The target was the HTH CENPB-type domain of chaetoglobosin A biosynthesis cluster protein C from Chaetomium globosum: DLPANSRKLTDLEERTIVQYILELDARAFPPRLRGVEDMANHLLRERDAPPVGKLWAHNFVKRQPQLRTR

The starting binder was an antibody Fv, its heavy (HC) and light (LC) chains each numbered sequentially: VH: QVQLVESGGGVVRPGRSLRLSCAASGFPFSLHAMNWVRQAPGKGLEWVAYIFPFGKIIYYRDSVKGRFTISRDDSKNTLYLQMNSLRTEDTAVYYCARREVEEVDGLTAPIGFDVWGLGTTVTVSS VL: DIVMTQSPLSLSVTPGEPASISCRSSQSLLNKYGYNRLDWYLQKPGHSPQLLIYLASYRFSGVPDRFSGSGSGTEYTLKISRVEAEDVGVYYCMQSLQAPYTFGQGTKLEIK

In silico complex, binder last:
Amino acid sequence: DLPANSRKLTDLEERTIVQYILELDARAFPPRLRGVEDMANHLLRERDAPPVGKLWAHNFVKRQPQLRTR
Amino acid sequence: QVQLVESGGGVVRPGRSLRLSCAASGFPFSLHAMNWVRQAPGKGLEWVAYIFPFGKIIYYRDSVKGRFTISRDDSKNTLYLQMNSLRTEDTAVYYCARREVEEVDGLTAPIGFDVWGLGTTVTVSS
Amino acid sequence: DIVMTQSPLSLSVTPGEPASISCRSSQSLLNKYGYNRLDWYLQKPGHSPQLLIYLASYRFSGVPDRFSGSGSGTEYTLKISRVEAEDVGVYYCMQSLQAPYTFGQGTKLEIK
Repeated sequence: DLPANSRKLTDLEERTIVQYILELDARAFPPRLRGVEDMANHLLRERDAPPVGKLWAHNFVKRQPQLRTR
Repeated sequence: QVQLVESGGGVVRPGRSLRLSCAASGFPFSLHAMNWVRQAPGKGLEWVAYIFPFGKIIYYRDSVKGRFTISRDDSKNTLYLQMNSLRTEDTAVYYCARREVEEVDGLTAPIGFDVWGLGTTVTVSS
Repeated sequence: DIVMTQSPLSLSVTPGEPASISCRSSQSLLNKYGYNRLDWYLQKPGHSPQLLIYLASYRFSGVPDRFSGSGSGTEYTLKISRVEAEDVGVYYCMQSLQAPYTFGQGTKLEIK
């Protein structure tokens, strides 16, 4: 479990990204990690926040229960 | 004060166009999927279209595909429905509706259309 | 398209008595996470629809606990344990498993 203070995005922003990925996955077009990073940085730019770090997308997908491989 | 206000309805002849707007306030509009739902006089609810955050995932019901275009301008917190080639069967009150997403049992889930506007009336008649 | 069928289409209830509304889908609404993608809405006379129940059985915030939802797969039920005058209106089920989202025909609830 990552500490909450290490997250760059709000809970709502993260849920929005998860919902988007799940919709793409349902259409057989799952995004690559660069696509996940791009979504996060899009949301951050809208509120003038700095971009996420290089490992953010990997760690995000890893910690999301609906995005982990089962 | 979460609020959705539709505008742009009117009376037009078949084959003409109208553009509906839905002004959003009181919530982070860019983070929500938005929907148009319509209701013909004396009839039930009919889903029309939705647009997802980032503006790239869009769906239409078959009867409007090719004639209607849903769009959003996140800088203006506004949802749009461009309605071309209108037909009498498009006569309805048009609602915009916000789709909320929450965490349910540790999972991300859409929880339905939790905020609706008051509607704007479109009448297509000779 | 998933077809949603409600019954009854009209219901007249004595205040204080229970009411039950059924919704059937033409295919299962259960998603891969075990949630039934079925919502219930109430449209009071002269008003916009309002959300009552989501994921078949979860009560939306502010909805009185006399409203409950149940069911799975293709059959769903909305129950009102004690109908009140403010419950008058048209009730709709809607599937949100896949676009195009589809509503049932509506059930009009009236007070006797």

All the structures came from modelling, and every effect on binding was predicted from them rather than measured.

The first candidate was HC I57F/T108V/A109V. Under these mutations, predicted affinity went down. HC I57, in CDR-H2, had rested against target Y20, E23 and L24. In CDR-H3, HC T108 had touched target R15 and V18 and made a backbone hydrogen bond to Q66, while HC A109 had no regular partner. The mutant could not be placed reliably, so no single mutation could be blamed. The starting design remained the baseline.

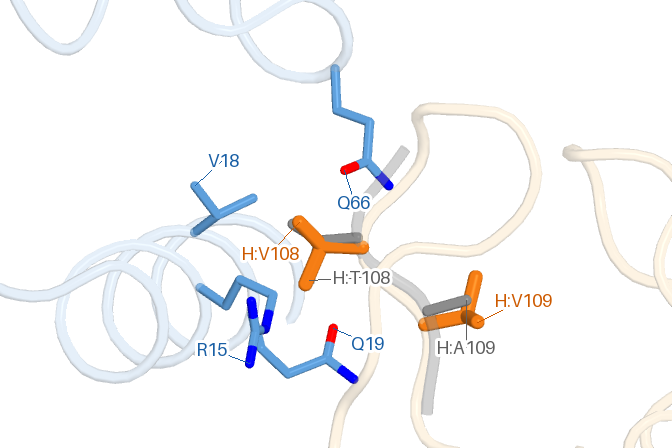
HC T108V/A109V near target R15, V18 and Q66, with old side chains gray, new ones orange and target residues blue. Dashes in these pictures mark polar contacts in a single prediction; the description keeps to bonds found in a majority of the models.

Next to the baseline, the HC F54N candidate was predicted to bind about equally well. The CDR-H2 phenylalanine had lain against target Y20, M39, H42 and L43, and the small, polar asparagine kept only M39. New contacts elsewhere may have compensated: HC P28 reached target L12, and HC F52 reached target T16 and M39. The mutation was not kept.

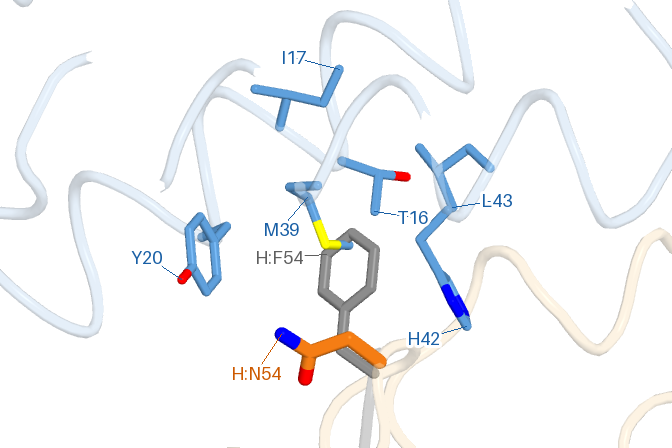
HC F54N with target Y20, M39, H42 and L43.

Introducing HC S30Y raised predicted binding slightly. This CDR-H1 serine had hydrogen-bonded to target E46. Tyrosine instead lay against target L43 and E46 and hydrogen-bonded to E13, while neighbouring HC L31 settled onto target T16. A ring with a polar tip probably suited this mix of greasy and acidic surface. This became the baseline.

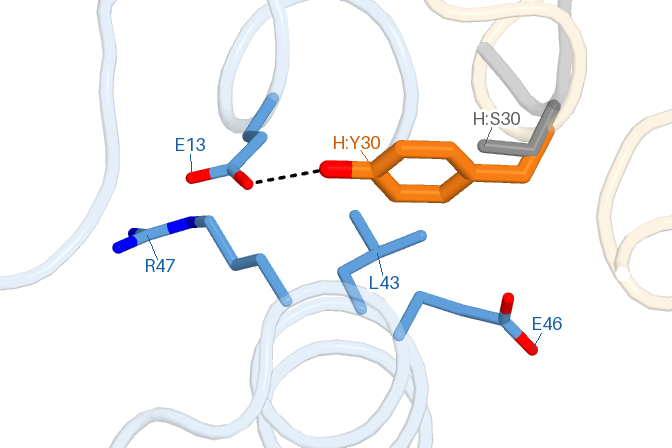
HC S30Y with target E13, L43 and E46.

Now, when it came to HC H32F/E102D with LC Y35F, predicted binding got far better. In CDR-H1, HC H32 had only grazed target L12, whereas phenylalanine made a hydrophobic contact with it. In CDR-H3, HC E102 had hardly met target R15, but the shorter aspartate formed a salt bridge. HC P110 also gained contact with target Q19. LC position 35 had no consistent partner before or after. The credit could not be divided, and all three mutations entered the baseline.

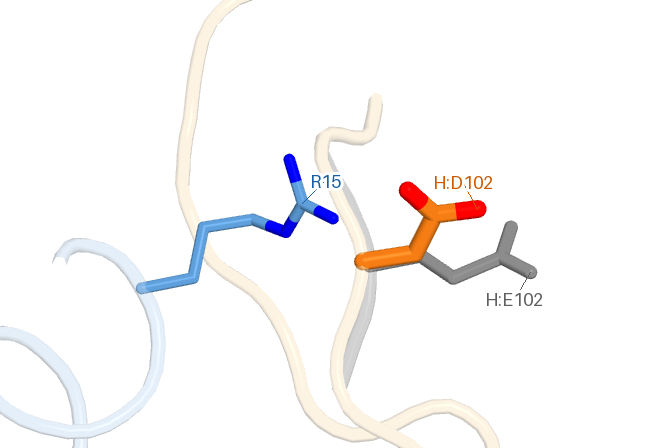
HC E102D with target R15.

Under HC Y50Q/F52R/I57R, computed affinity went down sharply. In CDR-H2, HC Y50 had hydrogen-bonded to target E23 and R27, while HC F52 and I57 together covered target Y20, E23 and L24. The candidate had no dependable binding position. Plausibly, two flexible, charged arginines were poor substitutes for nonpolar packing, though the missing tyrosine could also have mattered. The baseline stood.

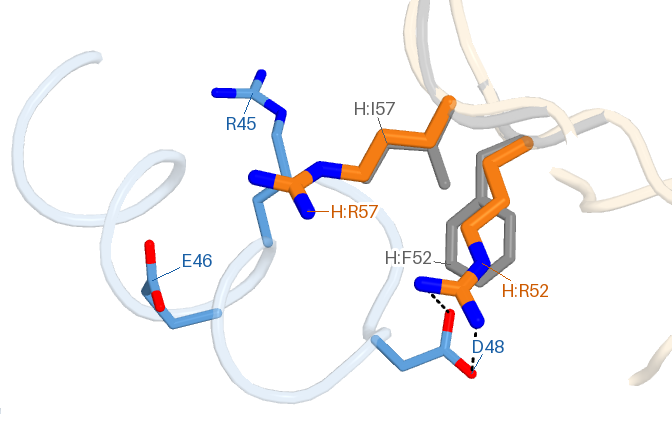
HC F52R/I57R, with the old binder laid onto the new pose, and target R45, E46 and D48.

Next to the baseline, the HC K56I candidate was predicted to bind slightly worse. Both lysine and isoleucine merely brushed target Y20 from CDR-H2, so the contacts did not explain the difference. Lysine stayed.

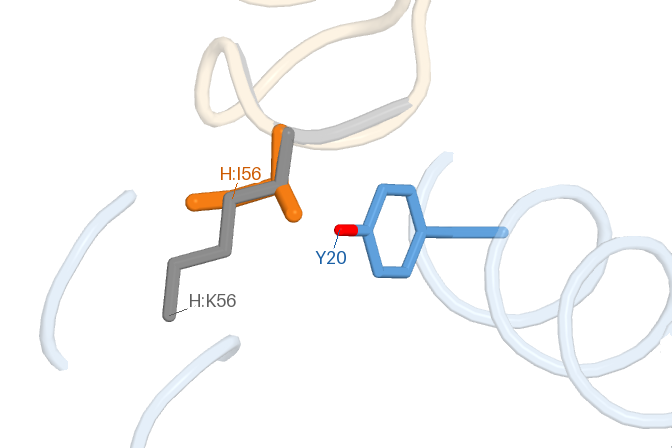
HC K56I with target Y20.

Introducing HC T108Q lowered predicted binding. Glutamine preserved threonine's contacts with target R15, V18 and Q66, and even added a backbone hydrogen bond to Q19. Perhaps the longer, more flexible side chain cost more to hold in place, but the contacts themselves showed no penalty. Threonine was retained.

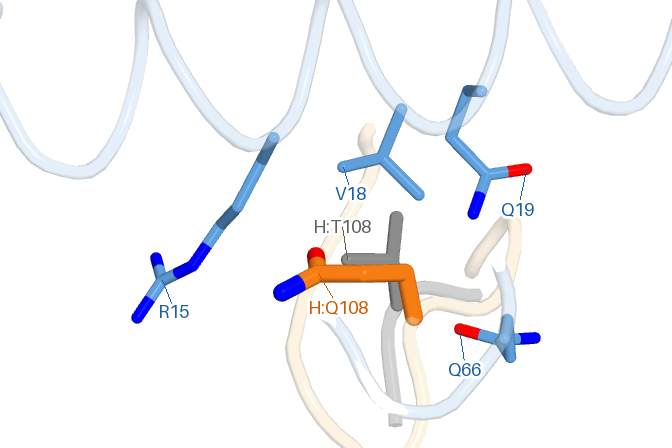
HC T108Q with target R15, V18, Q19 and Q66.

When it came to HC I57D, modelled binding got worse. Aspartate still touched target Y20 and gained a salt bridge to R27, a target residue that HC Y59 now engaged too. But it gave up isoleucine's packing on target E23 and L24, and put a negative charge beside E23. Those costs apparently outweighed the new bridge, and the mutation was dropped.

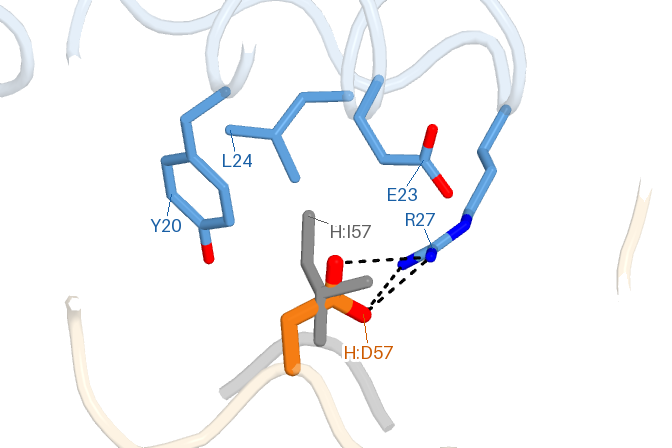
HC I57D with target Y20, E23, L24 and R27.

Under HC F54L, predicted affinity went down. Leucine touched the same target residues as phenylalanine: Y20, M39, H42 and L43. Elsewhere, HC F52 replaced HC P110 against target Q19, and LC Y33 hydrogen-bonded to the backbone of target Q66. Since asparagine had been tolerated here on an earlier baseline, a simple need for bulk or a ring could not explain the loss. Phenylalanine stayed.

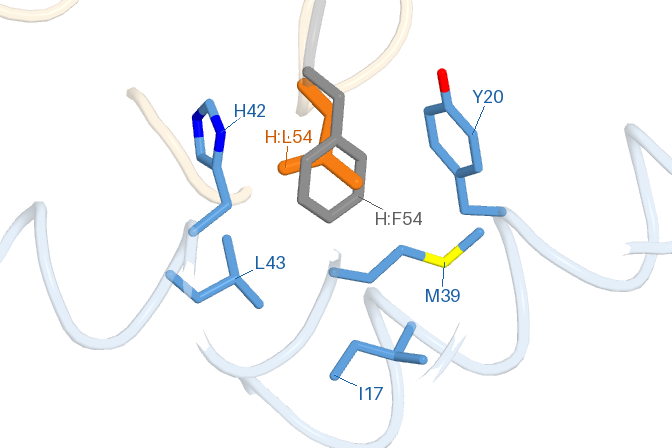
HC F54L with target Y20, M39, H42 and L43.

Next to the baseline, the HC Y30R/D102E/L107S candidate was predicted to bind far worse. HC R30 formed salt bridges with target E13 and E46, but lost tyrosine's contact with L43 and approached the target's positive R47. HC E102 lost the bridge to target R15. In the same loop, HC L107 had covered target P65 and Q66, and serine reached only Q66. Any of these could have contributed, and none was kept.

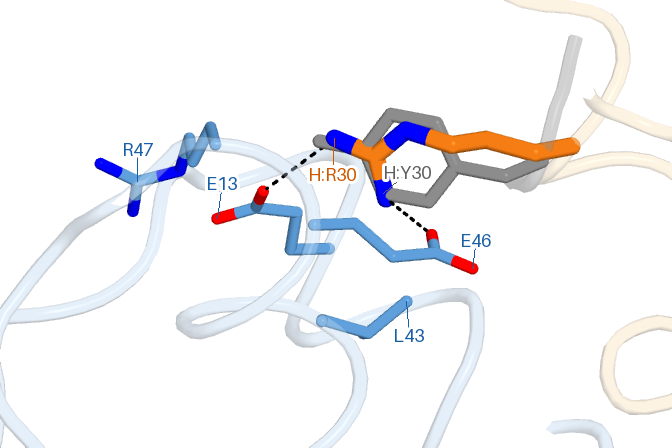
HC Y30R with target E13, L43, E46 and R47.

Introducing HC Y30K/F32L/T108W lowered predicted binding greatly. It removed the rings that had met target E13, L43, E46 and L12, and put a very bulky side chain where threonine had fitted against target R15 and V18. Lost packing and crowding were both plausible, but no trustworthy arrangement emerged to distinguish them. The baseline was unchanged.

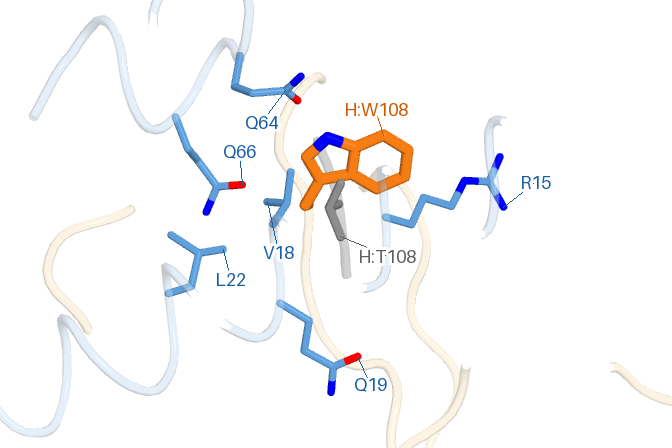
HC T108W with target R15, V18, L22 and Q66.

Now, when it came to HC Y30R/F32Y/D102E, computed binding got worse. HC R30 bridged to target E13, touched L43 and E46 and hydrogen-bonded to the L43 backbone, but again sat near target R47. HC Y32 kept the contact with target L12, while HC E102 gave up the bridge to target R15. Further away, HC Y50 lost its hydrogen bonds to target E23 and R27. The cause could not be isolated, and the candidate was set aside.

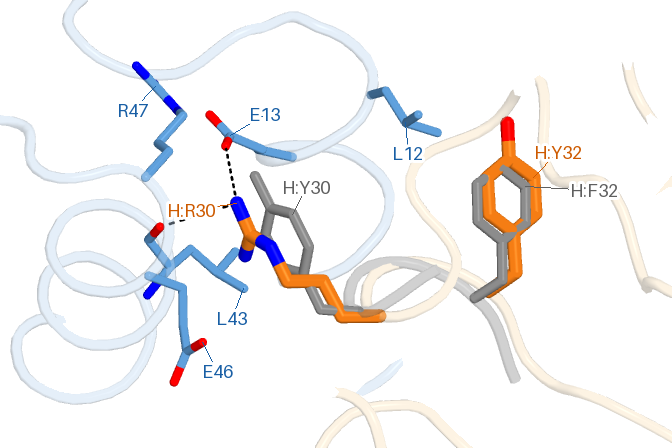
HC Y30R/F32Y with target L12, E13, L43, E46 and R47.

Under HC E103T, predicted affinity went up slightly. Both side chains only skimmed target R15. Around them in CDR-H3, however, HC V101 gained a backbone hydrogen bond to that arginine, and HC D102 lost its salt bridge to it. The benefit may have come from a small shift in the loop, and the bridge appeared dispensable here. This became the baseline.

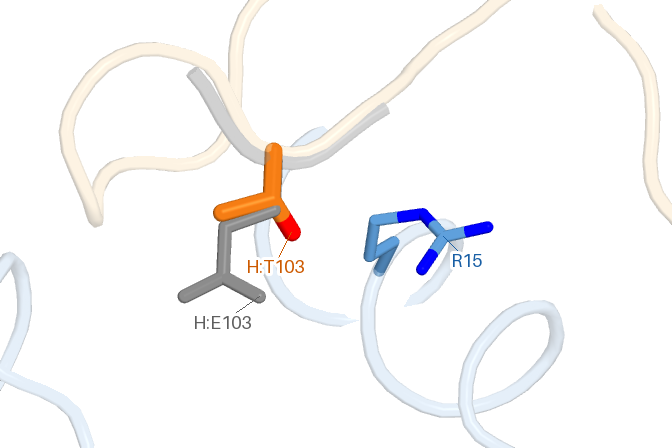
HC E103T with target R15.

Next to that baseline, the HC Y30V candidate was predicted to bind far worse. It could not be positioned with any certainty. Valine, short and lacking a hydroxyl, presumably could not span target L43 and E46 and hydrogen-bond to E13 as tyrosine had. Tyrosine stayed.

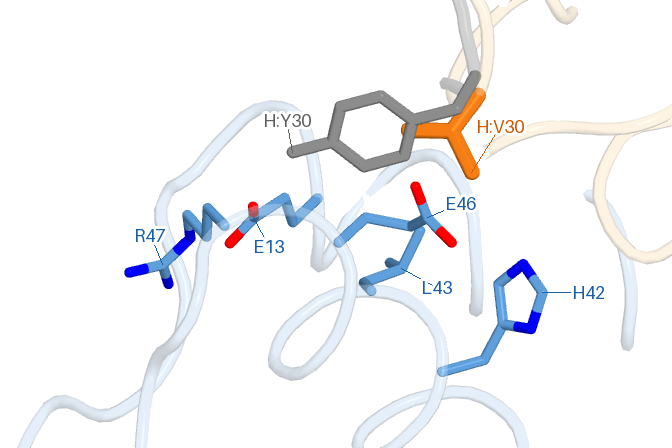
HC Y30V with target E13, L43 and E46.

The best design overall carried HC S30Y/H32F/E102D/E103T and LC Y35F. It was predicted to bind far better than the starting antibody, with moderate confidence in the modelled interface.

Its sequence was: VH: QVQLVESGGGVVRPGRSLRLSCAASGFPFYLFAMNWVRQAPGKGLEWVAYIFPFGKIIYYRDSVKGRFTISRDDSKNTLYLQMNSLRTEDTAVYYCARREVDTVDGLTAPIGFDVWGLGTTVTVSS VL: DIVMTQSPLSLSVTPGEPASISCRSSQSLLNKYGFNRLDWYLQKPGHSPQLLIYLASYRFSGVPDRFSGSGSGTEYTLKISRVEAEDVGVYYCMQSLQAPYTFGQGTKLEIK

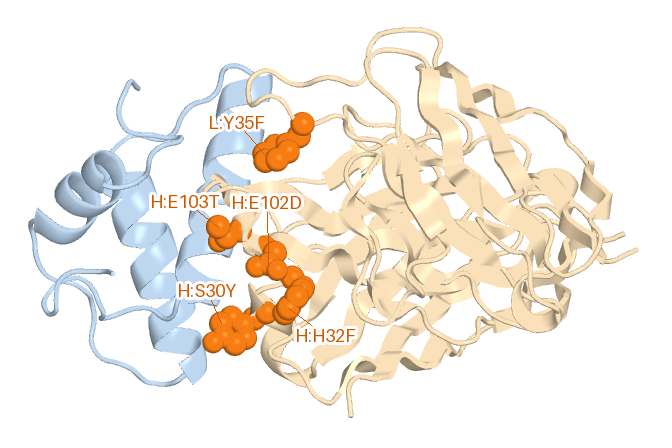
The whole final complex, with the target pale blue, the binder pale orange and side chains that differ from the start as orange spheres.

So what did this target want from a binder? In CDR-H1, the predictions favored tyrosine at HC 30 against target E13, L43 and E46, with hydrophobic HC L31 and F32 over target L12, although F32 was only introduced as part of a group. In CDR-H2, they favored HC Y50 hydrogen-bonding to target E23 and R27, and nonpolar HC F52 and I57 around target Y20. HC F54 covered target M39, H42 and L43, at a position where asparagine was tolerated and leucine fared worse.

In CDR-H3, the favored design had HC V101, D102 and T103 beside target R15, HC L107 on target P65 and Q66, and compact HC T108 against target R15 and V18. LC K32 supplied a positive charge for target D25, and LC Y33 a ring for target L22 and Q66, though neither was varied.

The predictions argued against valine at HC 30, aspartate at HC 57, glutamine at HC 108 and, mildly, isoleucine at HC 56. Positive charges at HC 30, 52 and 57 also fared badly, but were seen only in combinations. Above all, an extra salt bridge or hydrogen bond did not guarantee better predicted binding, especially when it displaced packing or brought like charges together.